Client: I have a nanobody and its target, a stress responsive A/B barrel domain protein from Planctomycetota, possibly one domain of a longer chain.
Target: MAVEHIVWVKFNDGVSEEKKAELVDGLKGLESKVPGIERFTIGKNFTDRAKGFGLGFVVTLESKEALKVYAEHPEHVKVAVELKANAELMAMDYEF
Starting nanobody: EVQLVESGGGLVQAGGSLRLSCVASGITVSTALLAWYRQPPGNERDWVATILKENLFYADSVKGRFTVSRDNAKNTLYLQMNSLEPEDTATYYCWDVNNDIWGQGTLVTVSS

A model of the two together, with the target as the first chain:
Amino acid sequence: MAVEHIVWVKFNDGVSEEKKAELVDGLKGLESKVPGIERFTIGKNFTDRAKGFGLGFVVTLESKEALKVYAEHPEHVKVAVELKANAELMAMDYEF
Amino acid sequence: EVQLVESGGGLVQAGGSLRLSCVASGITVSTALLAWYRQPPGNERDWVATILKENLFYADSVKGRFTVSRDNAKNTLYLQMNSLEPEDTATYYCWDVNNDIWGQGTLVTVSS
Repeated sequence: MAVEHIVWVKFNDGVSEEKKAELVDGLKGLESKVPGIERFTIGKNFTDRAKGFGLGFVVTLESKEALKVYAEHPEHVKVAVELKANAELMAMDYEF
Repeated sequence: EVQLVESGGGLVQAGGSLRLSCVASGITVSTALLAWYRQPPGNERDWVATILKENLFYADSVKGRFTVSRDNAKNTLYLQMNSLEPEDTATYYCWDVNNDIWGQGTLVTVSS
């Protein structure tokens, strides 16, 4: 069964626009670097129901095993650590 | 409760070496996602290195000079810093990424 990995991002106060762009570019780069990603989308929130979370991304993975590979992949870990250092994150995973 | 305590900082001449320690409690360093960050005086924290299990990652500015290791028996993370440069002057922190716990930091001053 495929997996949707959904992440909501709220950048911390004081994070520069340059740092935010760097992190977004790093996230976009994962699609070509990490095996098992079927689709990657990322975008700014444009409604008022996200409780202050301004950025979201969805990673479609081919399986739960692919999610584990993604989570521990060197390229993902590099971006994820820096993202978590600069933002509050929420994540949800479901099979379909 | 998770706690991280850094030590090993000090004053060292350019070209010298130091080993920083981060003693952990409430987590197991062999499986935790841990990182070293540094904060130069008057600047933001910069990423230095990350360790997850067997995976080690380094910032380009420290690659080849800094090495992360662990002592599982002492539940301790190390940062070995060689060929130190004045630009390495900073307070160094260890961070338990998933629990969002930082140590108090240890100051490293590299003089010319």
How does the nanobody sit, and how far can I trust the picture?

Consultant: Every structure and every binding effect we discuss is computed, not measured, and whether any of these designs really binds is unknown. Numbers simply count along each chain, so they won't match the usual antibody schemes.

In the model, the nanobody lies against a helical stretch of the target running from Ala71 to Ala85. That surface mixes greasy residues (Pro74, Val77, Val81, Ala85) with charged ones (Glu72, Lys78, Glu82, Lys84). The binder's Leu33 touches Val81. Its Trp95 lies over Val81, Lys84 and Ala85, with Val97 beside it on Val81 and Lys84. Phe57 covers Pro74, Val77 and Lys78, Leu52 rests on Glu72, and Lys53 forms a salt bridge with Glu72. From the framework, Tyr37 hydrogen-bonds to Glu82. A candidate replaces the working design only if it is predicted to bind better.

Client: How does the Leu52Phe/Trp95Glu variant stack up against the working design on binding?

Consultant: Behind it, by prediction. Leu52 was on the target's Glu72, and Trp95 on Val81, Lys84 and Ala85. The model gives no trustworthy placement for the replacements. Glutamate probably suits the greasy Val81 and Ala85 poorly, but the two substitutions can't be separated. The working design stays.

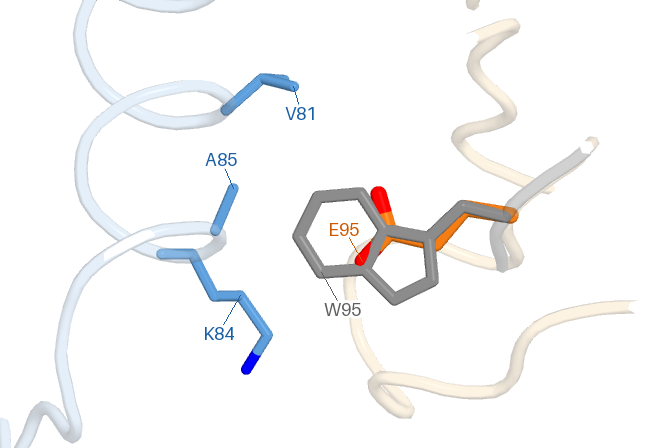
Trp95Glu, laid onto the earlier design's pose, with the old side chain gray, the new one orange and the target's Val81, Lys84 and Ala85 blue. Only one of the repeated predictions is pictured each time, with dashes for its possible hydrogen bonds; the discussion ignores those that don't recur across predictions.

Client: True or false: Leu33Trp/Val97Gln would cost the binder some of its binding to the target.

Consultant: True; a loss is predicted. Leu33 touched the target's Val81, and Val97 touched Val81 and Lys84. The new contacts can't be read, because the modelled pose is unreliable. Bulky tryptophan may crowd the site, or polar glutamine may fit badly beside Val81; nothing here tells them apart. We keep the starting design.

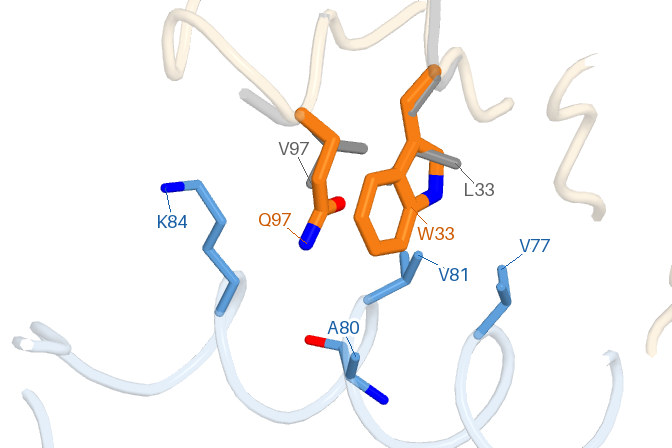
Leu33Trp and Val97Gln, laid onto the earlier design's pose, near the target's Val77, Ala80, Val81 and Lys84.

Client: Leu33Phe/Asn55Tyr/Trp95Phe/Val97Ala: good idea or bad idea for binding?

Consultant: Good idea; affinity is predicted to rise. Phe33 reaches the target's Val77, Val81 and Lys84, where Leu33 met only Val81. Tyr55 settles on Glu72, which Asn55 merely grazed. Phe95 keeps all three of Trp95's contacts, while Ala97 gives up side-chain packing but hydrogen-bonds to Lys84 through its own backbone. The wider aromatic reach at 33 may help, though four substitutions share the credit. This becomes the working design.

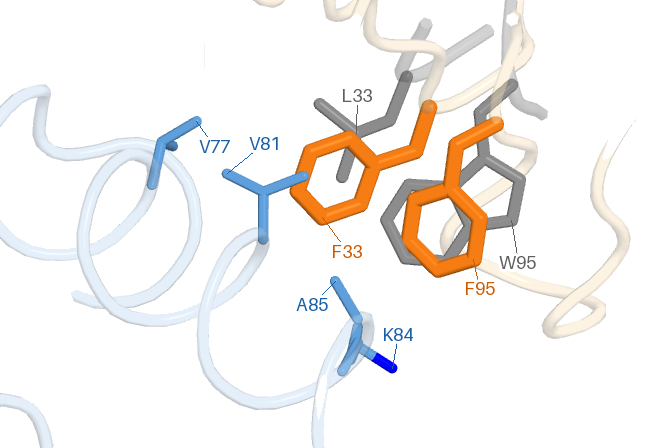
Leu33Phe and Trp95Phe beside the target's Val77, Val81, Lys84 and Ala85.

Client: After Thr50Ile/Leu52Lys, does the binder bind the target more or less avidly?

Consultant: Far more avidly, according to the model. Thr50 only skimmed the target's Val77 and Val81; Ile50 packs against Lys78 and Val81. Lys52 now lies along Val77, which Leu52 hardly met. Elsewhere, the binder's Asp46 gains a salt bridge with Lys19, though it also sits near the like-charged Glu82. Isoleucine's greasy surface plausibly suits Val81, but the pair was changed together. Both substitutions go forward.

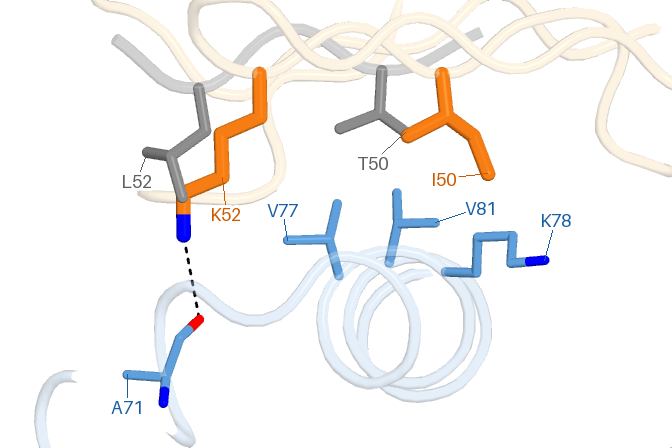
Thr50Ile and Leu52Lys beside the target's Ala71, Val77, Lys78 and Val81.

Client: My colleague thinks the Lys52Ala/Tyr55Phe/Phe57Tyr/Phe95Leu variant binds the target more poorly than the working design. Is that true?

Consultant: Your colleague is right as far as the prediction goes, and the drop is large. Lys52 lay on the target's Val77, Tyr55 on Pro74, Phe57 on Pro74, Val77 and Lys78, and Phe95 on Val81, Lys84 and Ala85. None of the four replacements has a dependable modelled position. Alanine and leucine offer less bulk or no aromatic ring, a possible reason, but the blame is shared. The working design is unchanged.

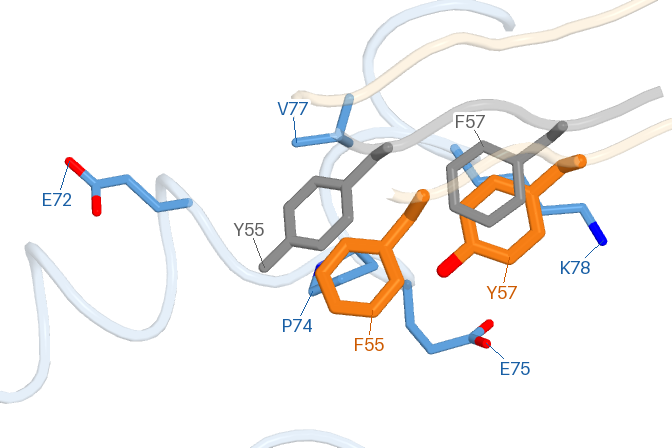
Tyr55Phe and Phe57Tyr near the target's Glu72, Pro74, Glu75, Val77 and Lys78.

Client: Is Tyr55Asn/Phe57His/Phe95Val/Asp100Gly likely to make the binder stickier toward the target?

Consultant: No, much less sticky, by prediction. Asn55 and His57 both hydrogen-bond to the target's Glu72, but the packing on Pro74, Val77 and Lys78 goes. Val95 keeps only Val81, and Gly100 loses Asp100's salt bridge with Lys84. The whole pose shifts too. Losing that charge pair and so much aromatic surface probably outweighs the new hydrogen bonds. We stay where we were.

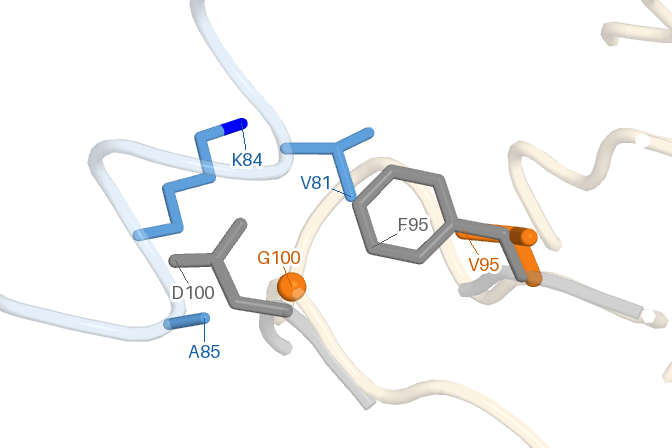
Phe95Val and Asp100Gly near the target's Val81, Lys84 and Ala85, with the old binder laid onto the new pose.

Client: How does the Tyr55Trp/Phe57Tyr variant compare with the working design on binding?

Consultant: It is predicted to fall behind. Tyr57 keeps Phe57's contacts with the target's Pro74, Val77 and Lys78. Trp55, however, leaves Pro74 and only brushes Glu72, so tryptophan may simply be too large for that spot. Glu44's hydrogen bond to the Ser16 backbone also disappears. The candidate is dropped.

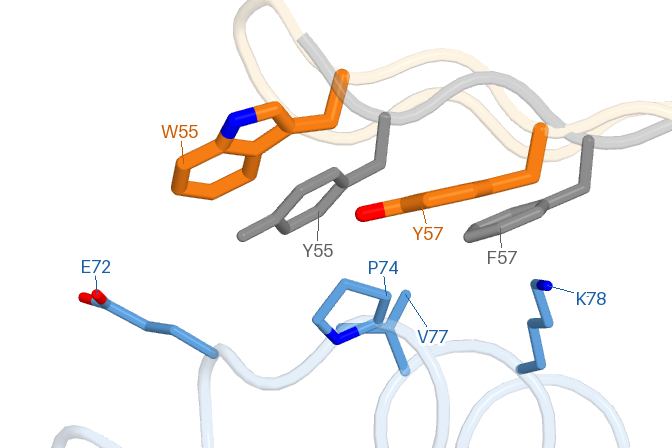
Tyr55Trp and Phe57Tyr beside the target's Glu72, Pro74, Val77 and Lys78.

Client: True or false: Ala35Gly/Lys52Leu/Phe57Met/Asp100Asn would cost the binder some of its binding to the target.

Consultant: True, and the predicted cost is heavy. Leu52 still lies on the target's Val77, but Met57 keeps only Lys78 of Phe57's three partners. Asn100 trades the salt bridge with Lys84 for a hydrogen bond to that residue's backbone, and Lys53 loses its salt bridge with Glu72. Gly35 gives up a light touch on Val81. Weaker charge pairing is a likely contributor. Nothing is carried over.

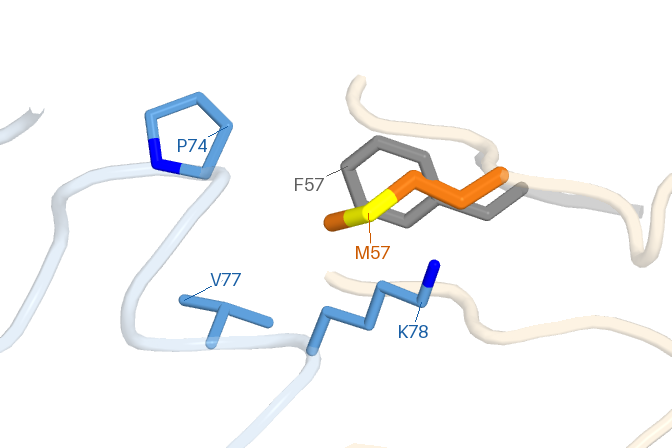
Phe57Met beside the target's Pro74, Val77 and Lys78.

Client: Ile50Thr/Tyr55Thr/Ala97Thr/Asp100Leu: good or bad for binding?

Consultant: Bad; binding is predicted to drop sharply. The working design has Ile50 on the target's Lys78 and Val81, Tyr55 on Pro74, Ala97 hydrogen-bonded through its backbone to Lys84, and Asp100 in a salt bridge with Lys84. The variant's pose is too uncertain to show what replaces them. Leucine cannot pair with Lys84's charge, which may matter, but four substitutions are tangled together. The working design holds.

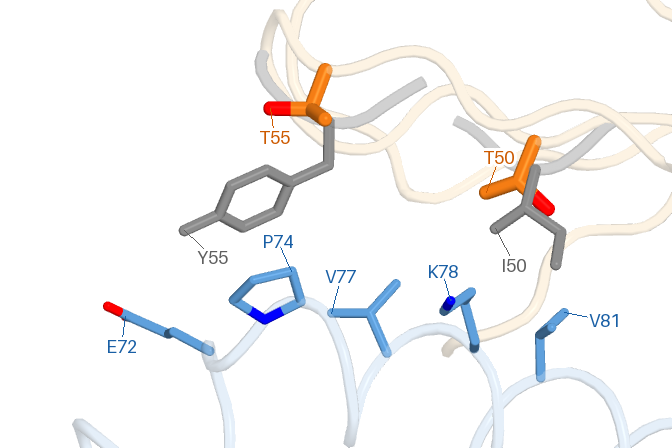
Ile50Thr and Tyr55Thr, laid onto the earlier design's pose, near the target's Glu72, Pro74, Val77, Lys78 and Val81.

Client: After Ser30Gly/Ile50Thr/Phe57Asp/Asp100Glu, does the binder bind the target more or less avidly?

Consultant: More avidly, by prediction, despite some visible losses. Thr50 only grazes the target's Val77 and Val81, and Asp57 just reaches Lys78, where Phe57 had covered three residues. Position 30 touches nothing before or after. Glu100 stays on Lys84, though the salt bridge is no longer seen. In return, Phe33 adds Ala80 and Tyr55 adds Val77. Acidic residues near Lys78 and Lys84 make sense by charge, yet the contacts don't fully explain the gain. All four substitutions are adopted.

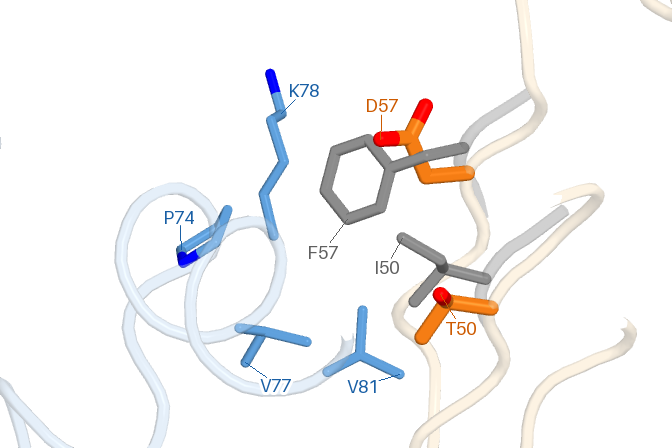
Ile50Thr and Phe57Asp beside the target's Pro74, Val77, Lys78 and Val81.

Client: Does the Ala35Pro/Phe95Trp/Ala97Ile/Glu100Ser variant bind the target more poorly than the working design, as my colleague believes?

Consultant: Yes, much more poorly, the prediction says. Phe95 had the target's Val81, Lys84 and Ala85, Glu100 had Lys84, and Ala35 and Ala97 made only light contact. No reliable pose shows what the new residues do. Serine removes a negative charge near Lys84, and the other three add bulk or stiffness; any of these could be to blame. The candidate is set aside.

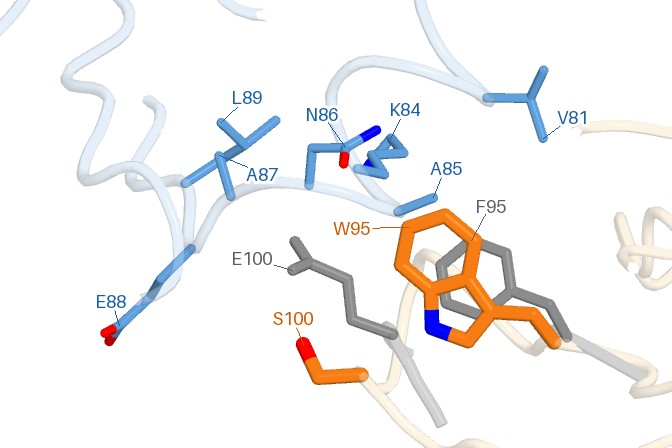
Phe95Trp and Glu100Ser, laid onto the earlier design's pose, near the target's Val81, Lys84, Ala85, Asn86, Ala87, Glu88 and Leu89.

Client: Is Phe33Leu/Tyr55Phe likely to make the binder stickier toward the target?

Consultant: No, likely less sticky. Leu33 retains only the target's Val81, whereas Phe33 also covered Val77, Ala80 and Lys84. Phe55 keeps Tyr55's contacts with Pro74 and Val77. Lys52, though unchanged, loses both Val77 and its hydrogen bond to the Ala71 backbone. The smaller, non-aromatic leucine is the likelier weak point, but that is inference. Phe33 and Tyr55 remain.

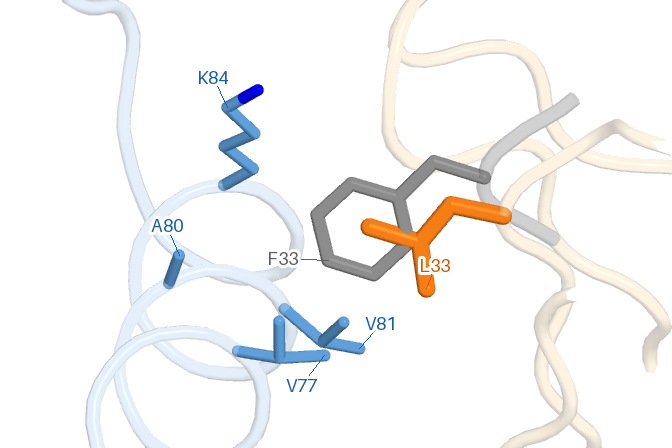
Phe33Leu beside the target's Val77, Ala80, Val81 and Lys84.

Client: Where does the Tyr55Asn/Phe95Trp/Ala97Val/Glu100Asp variant stand against the working design on binding?

Consultant: Far behind it, on the model's reckoning. Tyr55 held the target's Pro74 and Val77, Phe95 held Val81, Lys84 and Ala85, and Glu100 held Lys84. The replacements' contacts can't be trusted in this pose. Asparagine offers less greasy surface to Pro74 and Val77, a possible factor among four. No change to the working design.

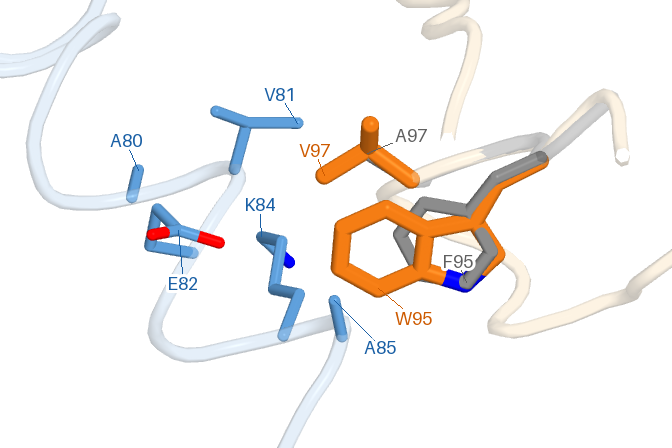
Phe95Trp and Ala97Val, laid onto the earlier design's pose, near the target's Ala80, Val81, Glu82, Lys84 and Ala85.

Client: True or false: Thr50Ile/Phe95Tyr would cost the binder some of its binding to the target.

Consultant: True; a large loss is predicted, and the contacts don't explain it. Ile50 gains the target's Lys78 and Val81. Tyr95 keeps everything Phe95 touched and adds hydrogen bonds to the backbones of Lys84 and Ala85. The visible losses are Phe33's contact with Ala80 and Lys52's hydrogen bond to the Ala71 backbone, which look small for such a drop. Thr50 and Phe95 are retained.

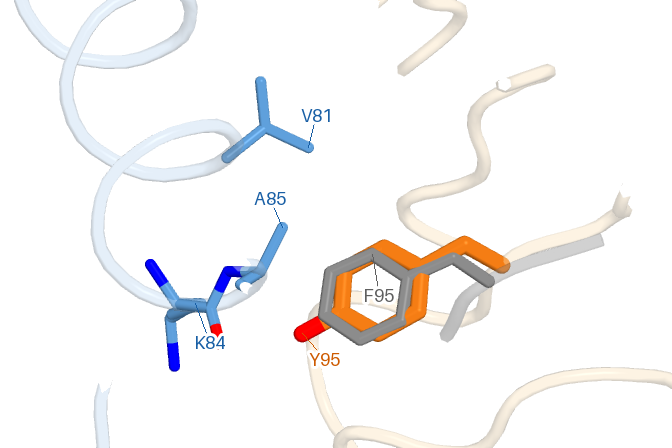
Phe95Tyr beside the target's Val81, Lys84 and Ala85.

Client: Lys52Leu/Tyr55Asn/Asp57Phe/Ala97Val: a good idea for binding, or a bad one?

Consultant: Bad; the model expects a steep fall. Phe57 covers the target's Pro74 and Val77, and Val97 gains Val81 and Lys84. But Leu52 moves to Glu72, losing Val77 and the hydrogen bond to Ala71's backbone, while Asn55 leaves Pro74 and Val77 and only skims Glu72. Uncharged leucine beside acidic Glu72 is a plausible mismatch, though not an isolated one. The working design stands.

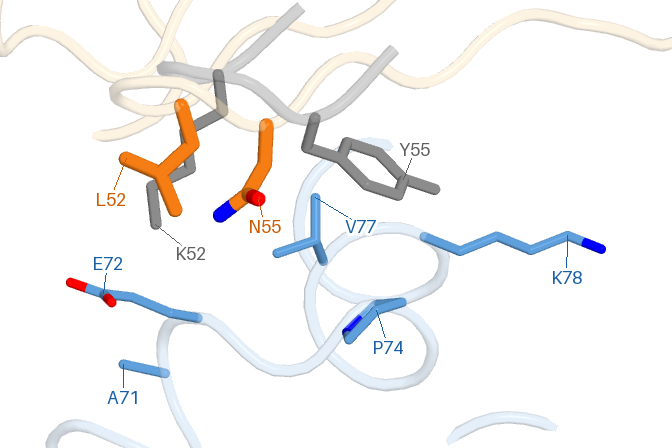
Lys52Leu and Tyr55Asn beside the target's Ala71, Glu72, Pro74, Val77 and Lys78.

Client: With Phe33Val/Lys52Leu/Tyr55Gln/Glu100Tyr in place, is the binder more or less avid for the target?

Consultant: Much less avid, it is predicted. Val33 only grazes the target's Val77 and Val81, losing Ala80 and Lys84. Leu52 barely meets Val77. Gln55 keeps Pro74 and hydrogen-bonds to the Glu72 backbone, while Tyr100 holds Lys84 and adds Leu89. Valine is probably too small to replace phenylalanine's coverage, but the effects are mixed. None of this is kept.

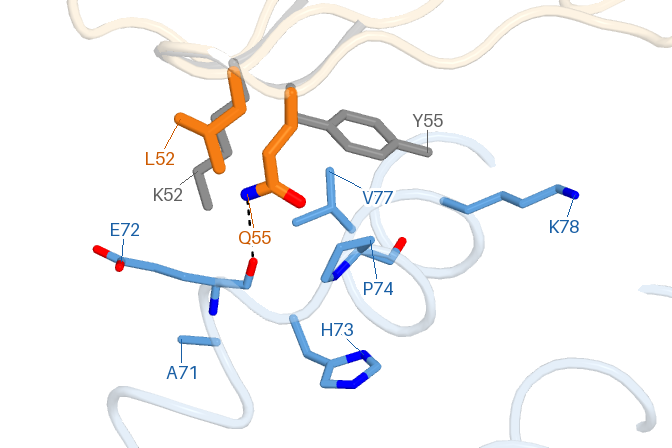
Lys52Leu and Tyr55Gln beside the target's Ala71, Glu72, His73, Pro74, Val77 and Lys78.

Client: My colleague expects the Phe33Leu/Ala35Thr/Phe95Trp/Asn98Phe variant to bind the target more poorly than the working design. Do you agree?

Consultant: Yes, the prediction agrees, and by a wide margin. Phe33 and Phe95 together cover the target's Val77, Ala80, Val81, Lys84 and Ala85; Ala35 and Asn98 are marginal. The new pose isn't dependable enough to read. Three of the four substitutions add bulk, so crowding is possible but unproven. We keep what we have.

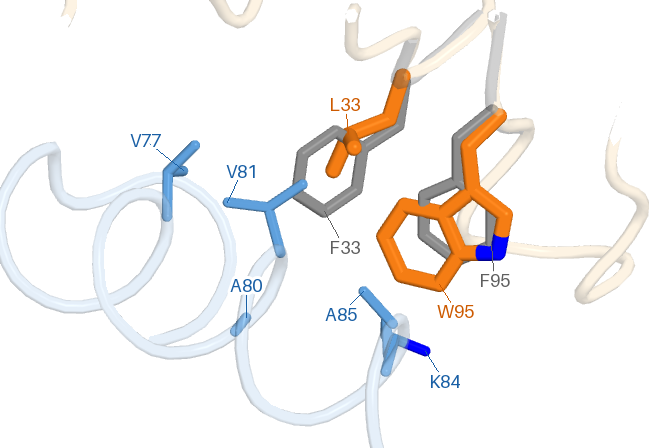
Phe33Leu and Phe95Trp, laid onto the earlier design's pose, near the target's Val77, Ala80, Val81, Lys84 and Ala85.

Client: Would Thr50Ile/Phe95Gly/Ala97Ser/Glu100Asp be likely to make the binder stickier toward the target?

Consultant: No, far less sticky, by prediction. Phe95 was on the target's Val81, Lys84 and Ala85, and glycine has no side chain to replace it, a likely part of the loss. Thr50 and Ala97 made only light contact, and Glu100 sat on Lys84. Without a credible pose, the rest can't be apportioned. The working design is unchanged.

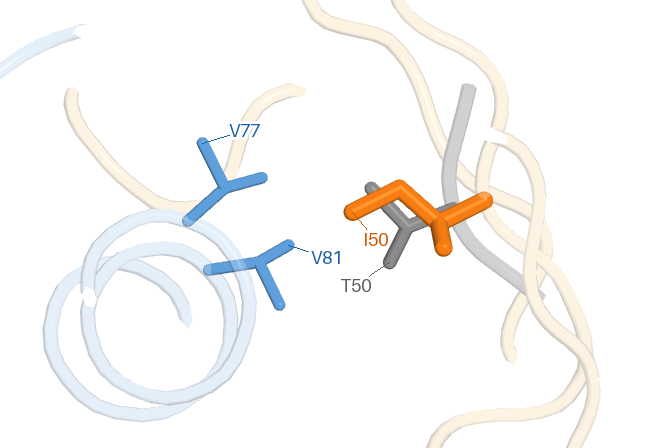
Thr50Ile, laid onto the earlier design's pose, near the target's Val77 and Val81.

Client: So which design finishes on top?

Consultant: The one carrying Ser30Gly/Leu33Phe/Leu52Lys/Asn55Tyr/Phe57Asp/Trp95Phe/Val97Ala/Asp100Glu relative to the start, with Thr50 back to its original identity. It is predicted to bind far better than the starting design, with a confidently modelled interface.
Final design: EVQLVESGGGLVQAGGSLRLSCVASGITVGTAFLAWYRQPPGNERDWVATIKKEYLDYADSVKGRFTVSRDNAKNTLYLQMNSLEPEDTATYYCFDANNEIWGQGTLVTVSS

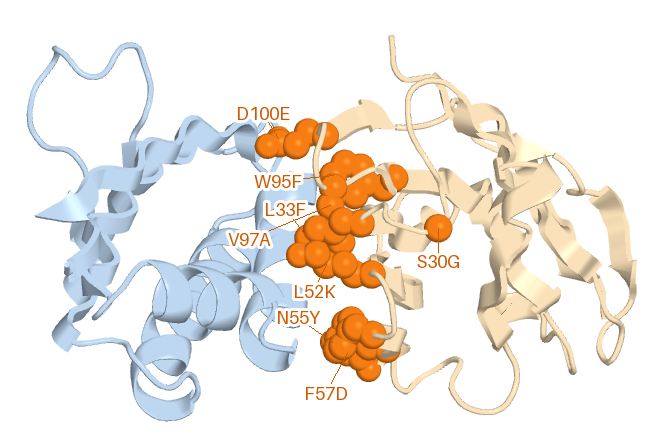
The whole final complex, with the target pale blue, the binder pale orange and the side chains that differ from the start as orange spheres.

Client: What does this target want from a binder?

Consultant: The predictions favor aromatic residues over the greasy helix face. At 33, phenylalanine spans the target's Val77, Ala80, Val81 and Lys84; leucine, valine and tryptophan all appear in weaker candidates. At 95, phenylalanine does best over Val81, Lys84 and Ala85, and every other residue tried there, even tyrosine, comes with a loss. At 55, tyrosine on Pro74 and Val77 is favored over smaller polar residues and tryptophan; phenylalanine is less clear, since it never appears alone.

Charge matters around that face. Lysine at 52 reaches Val77 and the Ala71 backbone, and no replacement for it succeeds. Lys53 pairs with Glu72 and was never varied, so keeping it is sensible rather than proven. At 100, an acidic residue suits Lys84; glutamate is in the best design, though aspartate served well earlier.

Small residues look safest at 35 and 97, where alanine is kept and bulkier choices accompany losses. Positions 50 and 57 depend on their surroundings: isoleucine at 50 arrives with one gain and later with losses, and aspartate at 57 succeeds only as part of a group. Avoid stripping aromatic surface from 33, 55 or 95, or removing the acid at 100. Because nearly all these substitutions came in groups, treat each lesson as a lead to test singly.